The starting design is an antibody Fv that sits across strands and an adjoining helix of the acetolactate synthase small subunit from Vulcanisaeta. Every structure and binding outcome here comes from prediction, with nothing measured at the bench.

Target sequence: MSYSNFSIEFTIINDVNPLDAVVRAMNVLRRGKVTIRHITVDMSDSAIRVSVKASGEEDEVRWICNKLDKLYDIVNVKYMPEEVQPNKVVIRNG

Starting design: VH: EVQLVQSGAEVKKPGSSVKVSCKASGGTFRNYLFSWVRQAPGQGLEWMGVILPLLGEANYAQKFQGRVTITADESTSTAYMELSSLRSEDTAVYYCARKRKRSVISGLEYWGQGTLVTVSS VL: NFMLTQPHSVSESPGKTVTISCTRSSGSFGDSPAQWYQQRPGSAPTTVIYENNKRPSGVPDRFSGSIDSSSNSASLTISGLKTEDEADYYCQSSELFSPNLVFGGGTKLTVL

Predicted complex (target, then binder):
């Protein structure tokens, strides 16, 4: 395991109280043992898109993603290393 | 019960495009990931790409980047895959499949019946 | 980027037990689970194992899945083989928290 920069992305869906879902997601990030450098919460659409830039051990980022993924109103949890951004034309084949 | 029903078989000429539809019923459409997977005759399963209808955002396998477009229409609960600049090697059965759970790490559970696309002159 | 490697074919007699392997080149199945799909000729794939070792409703309990961290492999085991089990079997996984899927090359099971 190594200390690195990561991007974490997820989407919040909540039919009752979207802001409560945002607060719950932020609490998971707060409890993670990573340095949060940047958070964007875009509430402009029918879904809430959250982007996080964090520094830490990959195991800690994985812990955060696992906790987010278990929340009832969170979908599409992803993370990737930040040091290389994909070109807009090419998506990496997994 | 979730069901995925695909459009019918197509015969296409090289250089043309094909657009296959996948209509979902019996469950929530917008919150689940839908993948497109193809299988050439006698060959294995090949992942082409995925969409989350809620966001309208797709990810593509590198092999198909630039030739494939995956879209979704929430109003009709239908996902689409369009493949352009067709070649004989694109002759295959094309499947849509939905994730079992809303998580990206979930496996596929519901499969469409498949759509045979034949590319010949 | 990783690969899933399966044997091209396996065969076994009715009533016996067969194991189909799936080796992962990097990452782990503990973090990103294996799925197993059965495909009979002319049919769409169906799930026989998900999340490494779970069976969907309707799949007989003679189908089981396991992982082995030391060899970085997943296994599909079919006991009490029946002729109806003759099919192609695919393992599938992904990188952890990535929407991109990776399939193994498939294994043709023959029941003789």
């Amino acid at each position: 395991m190594s200390y690195s920069n990561f991007s974490i992305e997820f989407t919040i869906i909540n039919d009752v109280n979207p802001l409560d879902a945002v607060v719950r997601a932020m609490n998971v990030l707060r409890r993670g043992k990573v340095t949060i450098r940047h958070i964007t919460v875009d509430m402009s659409d029918s879904a809430i898109r959250v982007s996080v830039k964090a520094s830490g051990e990959e195991d800690e980022v994985r812990w955060i993603c696992n906790k987010l993924d278990k929340l009832y109103d969170i979908v599409n949890v992803k993370y990737m290393p930040e040091e290389v951004q994909p070109n807009k034309v090419v998506i990496r084949n997994g | 019960e979730v069901q995925l029903v695909q459009s019918g078989a197509e015969v296409k000429k090289p250089g043309s495009s094909v657009k296959v539809s996948c209509k979902a019923s019996g469950g929530t459409f917008r919150n689940y990931l839908f993948s497109w997977v193809r299988q050439a005759p006698g060959q294995g399963l090949e992942w082409m790409g995925v969409i989350l209808p809620l966001l309208g955002e797709a990810n593509y396998a590198q092999k198909f980047q630039g030739r494939v477009t995956i879209t979704a229409d929430e109003s009709t609960s239908t996902a689409y895959m369009e493949l352009s600049s067709l070649r004989s090697e694109d002759t295959a059965v094309y499947y849509c499949a939905r994730k079992r759970k809303r998580s990206v790490i979930s496996g596929l559970e519901y499969w469409g019946q498949g759509t045979l696309v034949t590319v010949s002159s | 980027n990783f690969m899933l490697t399966q044997p091209h074919s396996v065969s076994e007699s009715p009533g016996k037990t067969v194991t189909i392997s799936c080796t992962r080149s990097s990452g782990s199945f503990g973090d990103s689970p294996a799925q197993w799909y059965q495909q009979r000729p002319g049919s769409a794939p169906t799930t026989v194992i998900y999340e490494n070792n779970k069976r969907p409703s309707g799949v007989p309990d003679r189908f089981s899945g396991s992982i082995d961290s030391s060899s970085n492999s997943a296994s599909l085991t079919i006991s009490g083989l029946k002729t109806e089990d003759e099919a192609d079997y695919y393992c599938q996984s992904s990188e952890l928290f990535s929407p991109n899927l990776v399939f193994g090359g498939g294994t043709k099971l023959t029941v003789l």

Numbering is sequential along each chain rather than by an antibody scheme. Binder residues carry VH or VL, and all others belong to the target.

In CDR-H1, VH R30 hydrogen-bonds to S46 and VH N31 rests on I13. CDR-H2 lays VH L52 against N76, VH L54 against A47 and VH L55 against R49, which also forms a salt bridge with VH E57. In CDR-H3, VH R102 meets V75 and the backbone of Y72, VH S103 hydrogen-bonds to D69, and VH V104 touches N76. VL D31 and VL L96 meet R62 on the helix, VL F97 lies between that helix and the stretch from V77 to Y79, and VL P99 leans on K78. Each mutant is compared with the working design, the best so far, which is initially this Fv.

VL P99->F sends computed binding sharply down. The proline in CDR-L3 rests against target K78, and with phenylalanine there the model cannot place the Fv reliably. The aromatic ring may be too bulky for this spot, though an uncertain structure cannot confirm it.

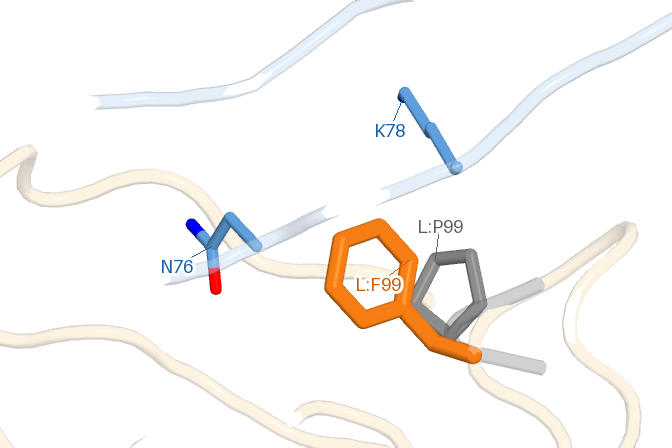
VL P99->F beside target N76 and K78, with the old side chain in gray, the new one in orange and target residues in blue. The close-ups each come from a single predicted structure, whose polar contacts are dashed; the description keeps to bonds found in a majority of the models.

VH R30->G is predicted to weaken binding greatly. Arginine offers a hydrogen bond to S46 in a target loop, while the glycine mutant has no dependable docking. Glycine both removes the side chain and loosens the backbone, and either could contribute.

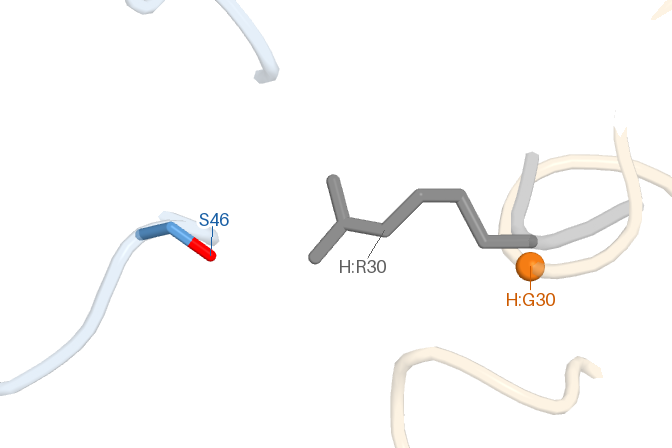
VH R30->G, shown with target S46.

With VH L54->Y, the design underperforms in silico. Leucine touches A47, whereas tyrosine reaches I13 and hydrogen-bonds to D15 and S46. The Fv shifts: VH R30 gains a salt bridge to D15 and VH L52 moves from N76 to V75, while VH L55 leaves R49 and VH V104 leaves N76. The new polar contacts apparently fail to repay the disturbed packing.

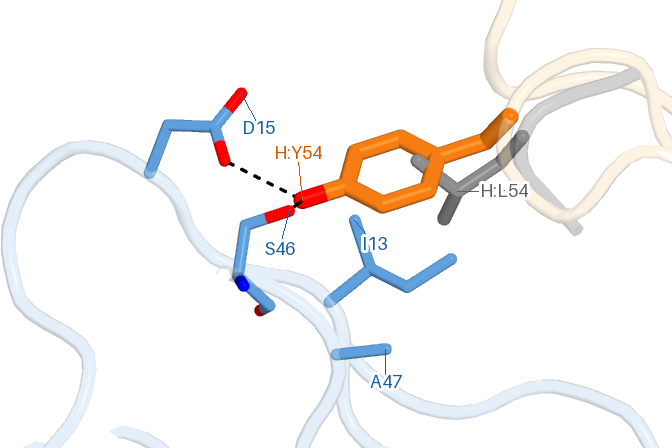
VH L54->Y among target I13, D15, S46 and A47, with the old binder laid onto the new pose.

The VH L52->Q mutant is much less likely to bind, by the model. Leucine lies against N76, and although glutamine could in principle hydrogen-bond to an asparagine, no convincing complex emerges. This suggests that the position depends on nonpolar packing even beside a polar target residue.

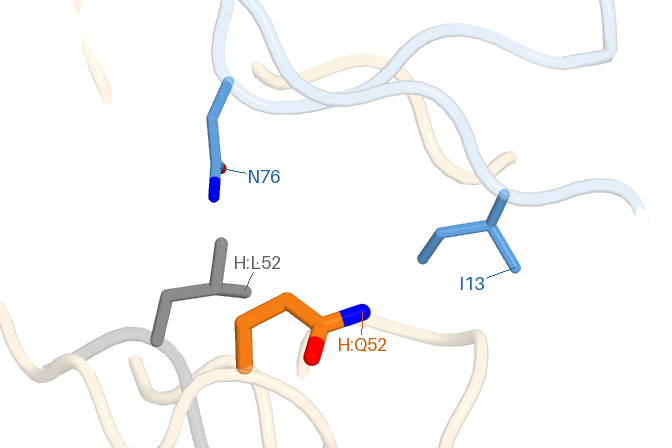
VH L52->Q near target I13 and N76.

VH E57->Q comes out far behind in the prediction. The glutamate pairs with target R49, and its neutral counterpart leaves the placement of the Fv uncertain. Because the two side chains are nearly the same size, the missing negative charge is the likeliest cause.

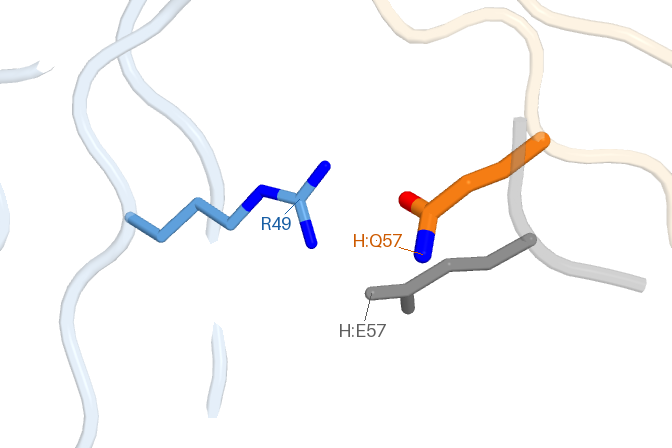
VH E57->Q, drawn with target R49.

Computed binding drops steeply with VH V104->H. Valine sets a small, branched side chain against N76, but the histidine mutant yields no trustworthy arrangement. A larger, more polar ring probably fits poorly where CDR-H3 meets this target loop.

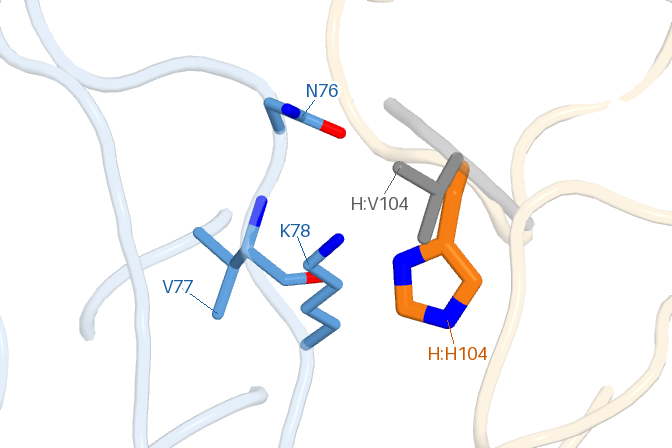
VH V104->H alongside target N76, V77 and K78.

VH N59->Y underperforms badly in silico. The asparagine has no consistent contact with the target, yet tyrosine leaves the model unsure how the two proteins meet. No lost contact explains this, although the ring may crowd its surroundings.

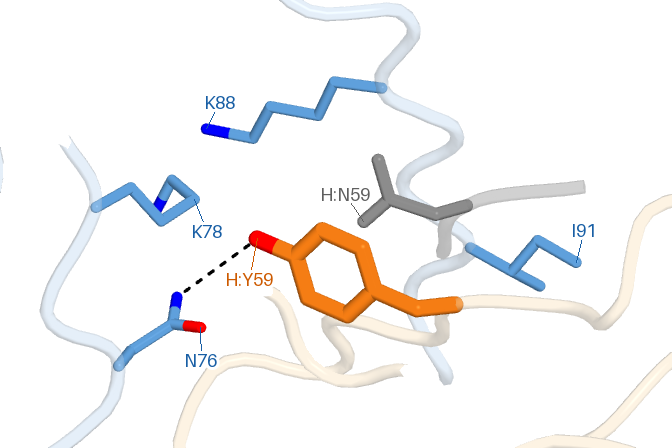
VH N59->Y with target N76, K78, K88 and I91.

VH E57->D leaves computed binding about where it was. Aspartate keeps the salt bridge to R49 despite being shorter, and VH L54 picks up a contact with I13. Set beside the glutamine mutant, this suggests that charge matters more here than reach. The starting Fv remains the working design.

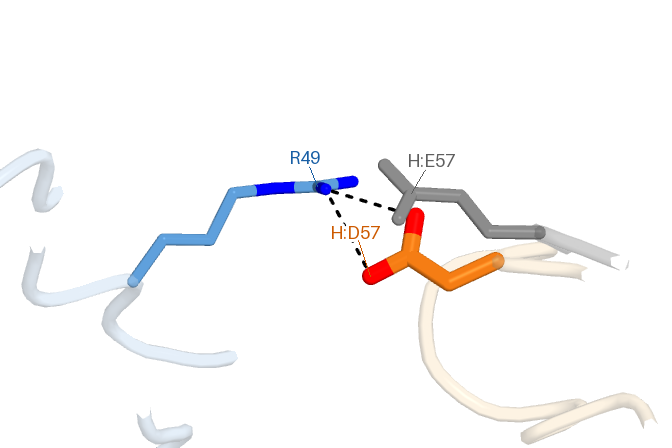
VH E57->D next to target R49.

VH L55->D is predicted to strengthen binding. Leucine only lies against R49, whereas aspartate keeps that contact, adds a salt bridge and a backbone hydrogen bond to it, and both touches and hydrogen-bonds to T11. A short carboxylate plausibly suits a strand surface that presents an arginine and a hydroxyl. The Fv also shifts, bringing VH L54 onto I13 and VH E57 into a salt bridge with K78, though close to the like-charged E9. The swap joins the working design.

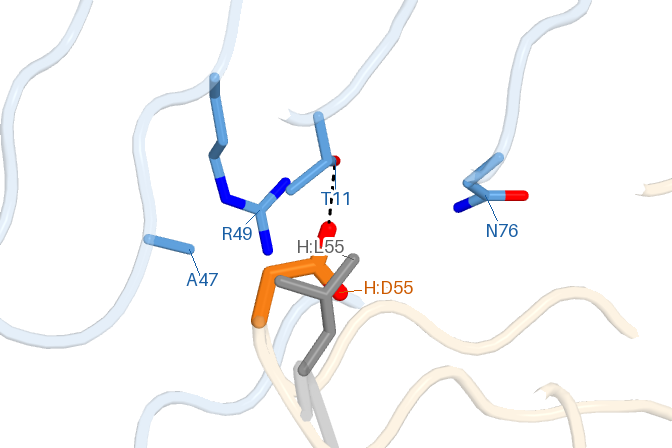
VH L55->D amid target T11, A47, R49 and N76.

On this new background, VH E57->V comes out behind in the prediction. The glutamate now forms salt bridges with K78 and K88 and lies against K88 and V90, while valine merely grazes R49 and K78. VH A58 and VH Y60 also lose hold of V89, though VH L52 gains V75. Any relief from repulsion by E9 seems too small to offset the lost charge pairing.

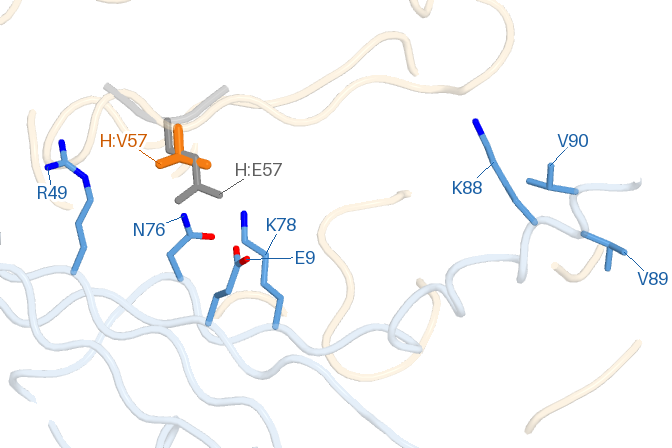
VH E57->V with target residues including E9, R49, K78, K88 and V90.

By the model, VH D55->Y makes binding far less likely. The aspartate's links to T11 and R49 give way to a complex that cannot be placed with confidence. Of leucine, aspartate and tyrosine, the small acid fares best here and the large ring worst, which points to both charge and limited room.

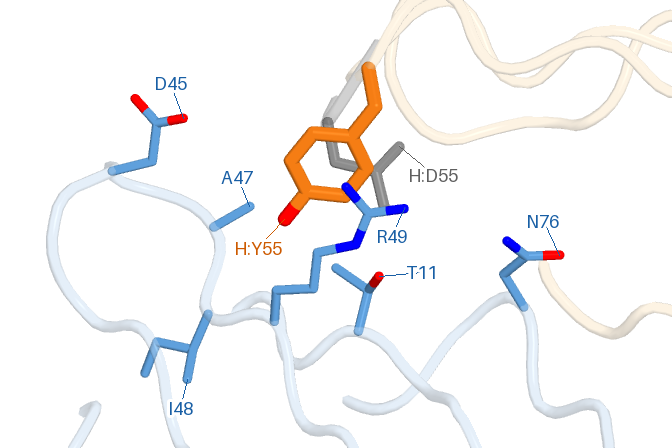
VH D55->Y with target T11, D45, A47, I48, R49 and N76.

VH S103->L brings a large fall in computed binding. Serine hydrogen-bonds to D69 on the target helix, and the leucine mutant has no well-defined binding mode. Leucine cannot donate that bond, and it would presumably push a bulky hydrocarbon toward a charged group.

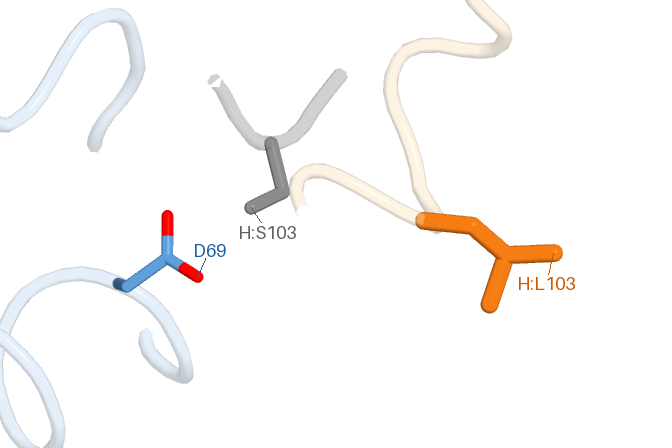
VH S103->L near target D69, with the mutant laid onto the earlier design's pose.

VH A58->V comes out roughly level in the prediction and is not kept. Alanine makes a backbone-to-backbone hydrogen bond with V89, while valine has no lasting target contact. VH E57 stops resting on K88 and V90, and VH D55 on T11, as VH L52 gains V75. These contacts with the target's tail therefore look dispensable, which hints that VH E57->V suffers mainly from losing its charge.

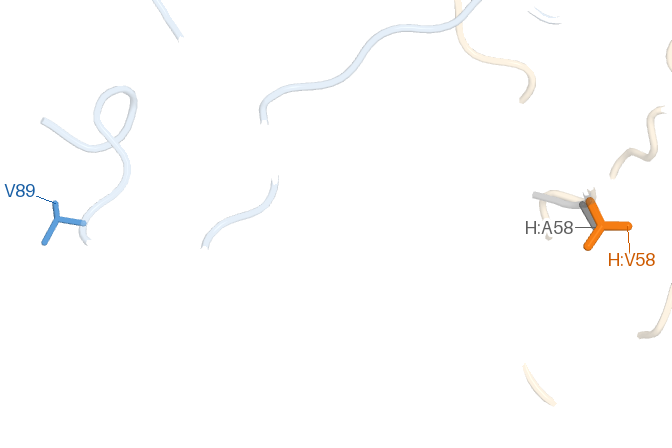
VH A58->V, shown with target V89.

The model expects much weaker binding from VH V104->Y. In the current working design, valine only brushes D69, N76 and V77, yet tyrosine leaves no credible docked structure. Together with the histidine result, this suggests a space too tight for a ring. Light contact need not mean spare room.

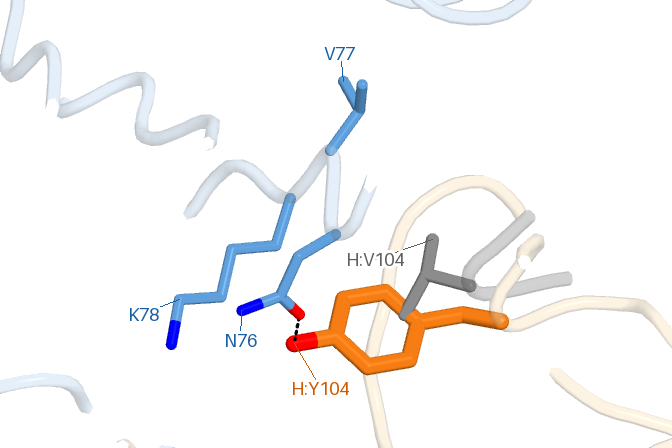
VH V104->Y beside target N76, V77 and K78.

VL P99->Y falls far behind in silico. Where proline touches K78, tyrosine lies against both N76 and K78 and hydrogen-bonds to each, and VH R102 gains I13. Packing is lost between VH D55 and T11 and between VH E57 and the tail, but VH A58->V tolerates the same losses, so the contacts do not explain the drop. As with phenylalanine, the loop may accommodate an aromatic ring poorly.

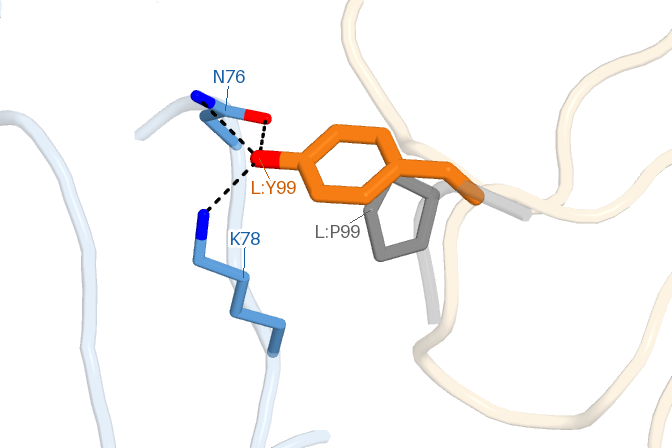
VL P99->Y near target N76 and K78.

With VL L96->F, computed binding goes up by a wide margin. Leucine touches only R62, while phenylalanine keeps that contact and extends to C65 and Y79. Its broad face probably fills the space between helix and strand more fully, next to VL F97. Elsewhere, VL D31 settles against R62, VH L52 reaches V75, and VH R102 forms a backbone-to-backbone hydrogen bond with N76. VH D55 loses its packing against T11, as does VH E57 against K88 and V90. The working design takes up this swap.

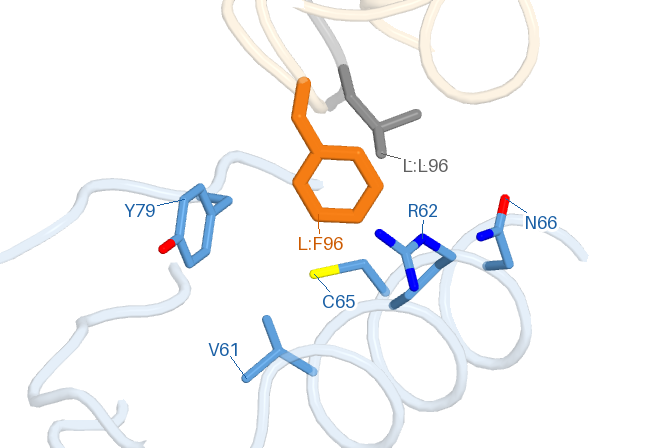
VL L96->F among target V61, R62, C65, N66 and Y79.

VL P99->Q makes little difference to predicted binding, so proline stays. Glutamine preserves the contact with K78 and adds a hydrogen bond to N76, and VH E57 regains its salt bridge to R49. In exchange, VH L52 leaves V75, VH D55 loses its backbone hydrogen bond to R49, and VH N59 loses a hydrogen bond to K78. Proline itself thus seems unnecessary, and aromatic bulk is the likelier problem here, although the three swaps are made on different backgrounds.

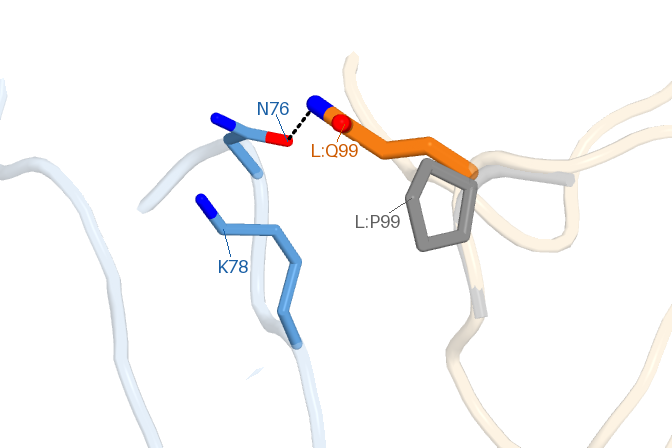
VL P99->Q, drawn with target N76 and K78.

The best design of the series carries VH L55->D and VL L96->F. It far outperforms the start in silico, and its interface is predicted with confidence.

Final design: VH: EVQLVQSGAEVKKPGSSVKVSCKASGGTFRNYLFSWVRQAPGQGLEWMGVILPLDGEANYAQKFQGRVTITADESTSTAYMELSSLRSEDTAVYYCARKRKRSVISGLEYWGQGTLVTVSS VL: NFMLTQPHSVSESPGKTVTISCTRSSGSFGDSPAQWYQQRPGSAPTTVIYENNKRPSGVPDRFSGSIDSSSNSASLTISGLKTEDEADYYCQSSEFFSPNLVFGGGTKLTVL

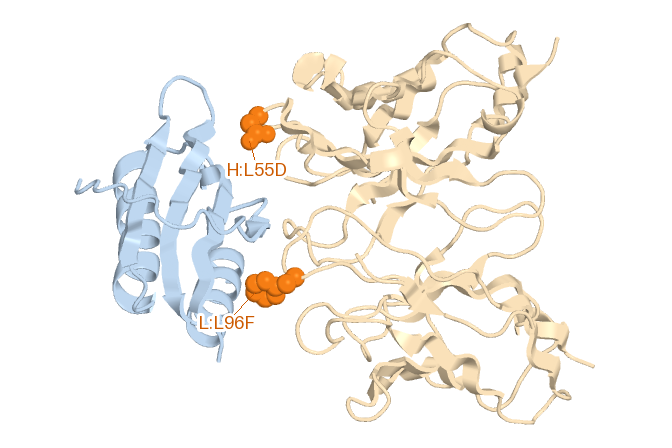
The whole final complex, with the target in pale blue, the binder in pale orange and the side chains from VH L55->D and VL L96->F as orange spheres.

Against this target, the predictions favor aromatic packing where the helix meets the Y79 strand. VL F96 covers R62, C65 and Y79, with VL D31 pairing with R62 alongside. VL F97 spans C65, N66, D69, V77 and K78 and bonds to the backbone of Y79, though neither it nor VL D31 is varied. Over the strands, the model prefers acids: an aspartate at VH 55 for T11 and R49, and a negative charge at VH 57 for R49 or K78, depending on the pose.

Between these patches, modest side chains fare best in the predictions: leucines at VH 52 and VH 54, valine at VH 104 against N76 and V77, and serine at VH 103 to hydrogen-bond with D69. VL 99 accepts proline or glutamine beside K78. Arginine is favored over glycine at VH 30, although its bond to S46 is not among the final contacts.

The predictions argue against neutralizing the CDR-H2 acids, putting glutamine at VH 52 or leucine at VH 103, and placing aromatic rings at VH 54, 55, 59 or 104 or at VL 99. Among the positions tried, an added ring raises computed binding only at VL 96.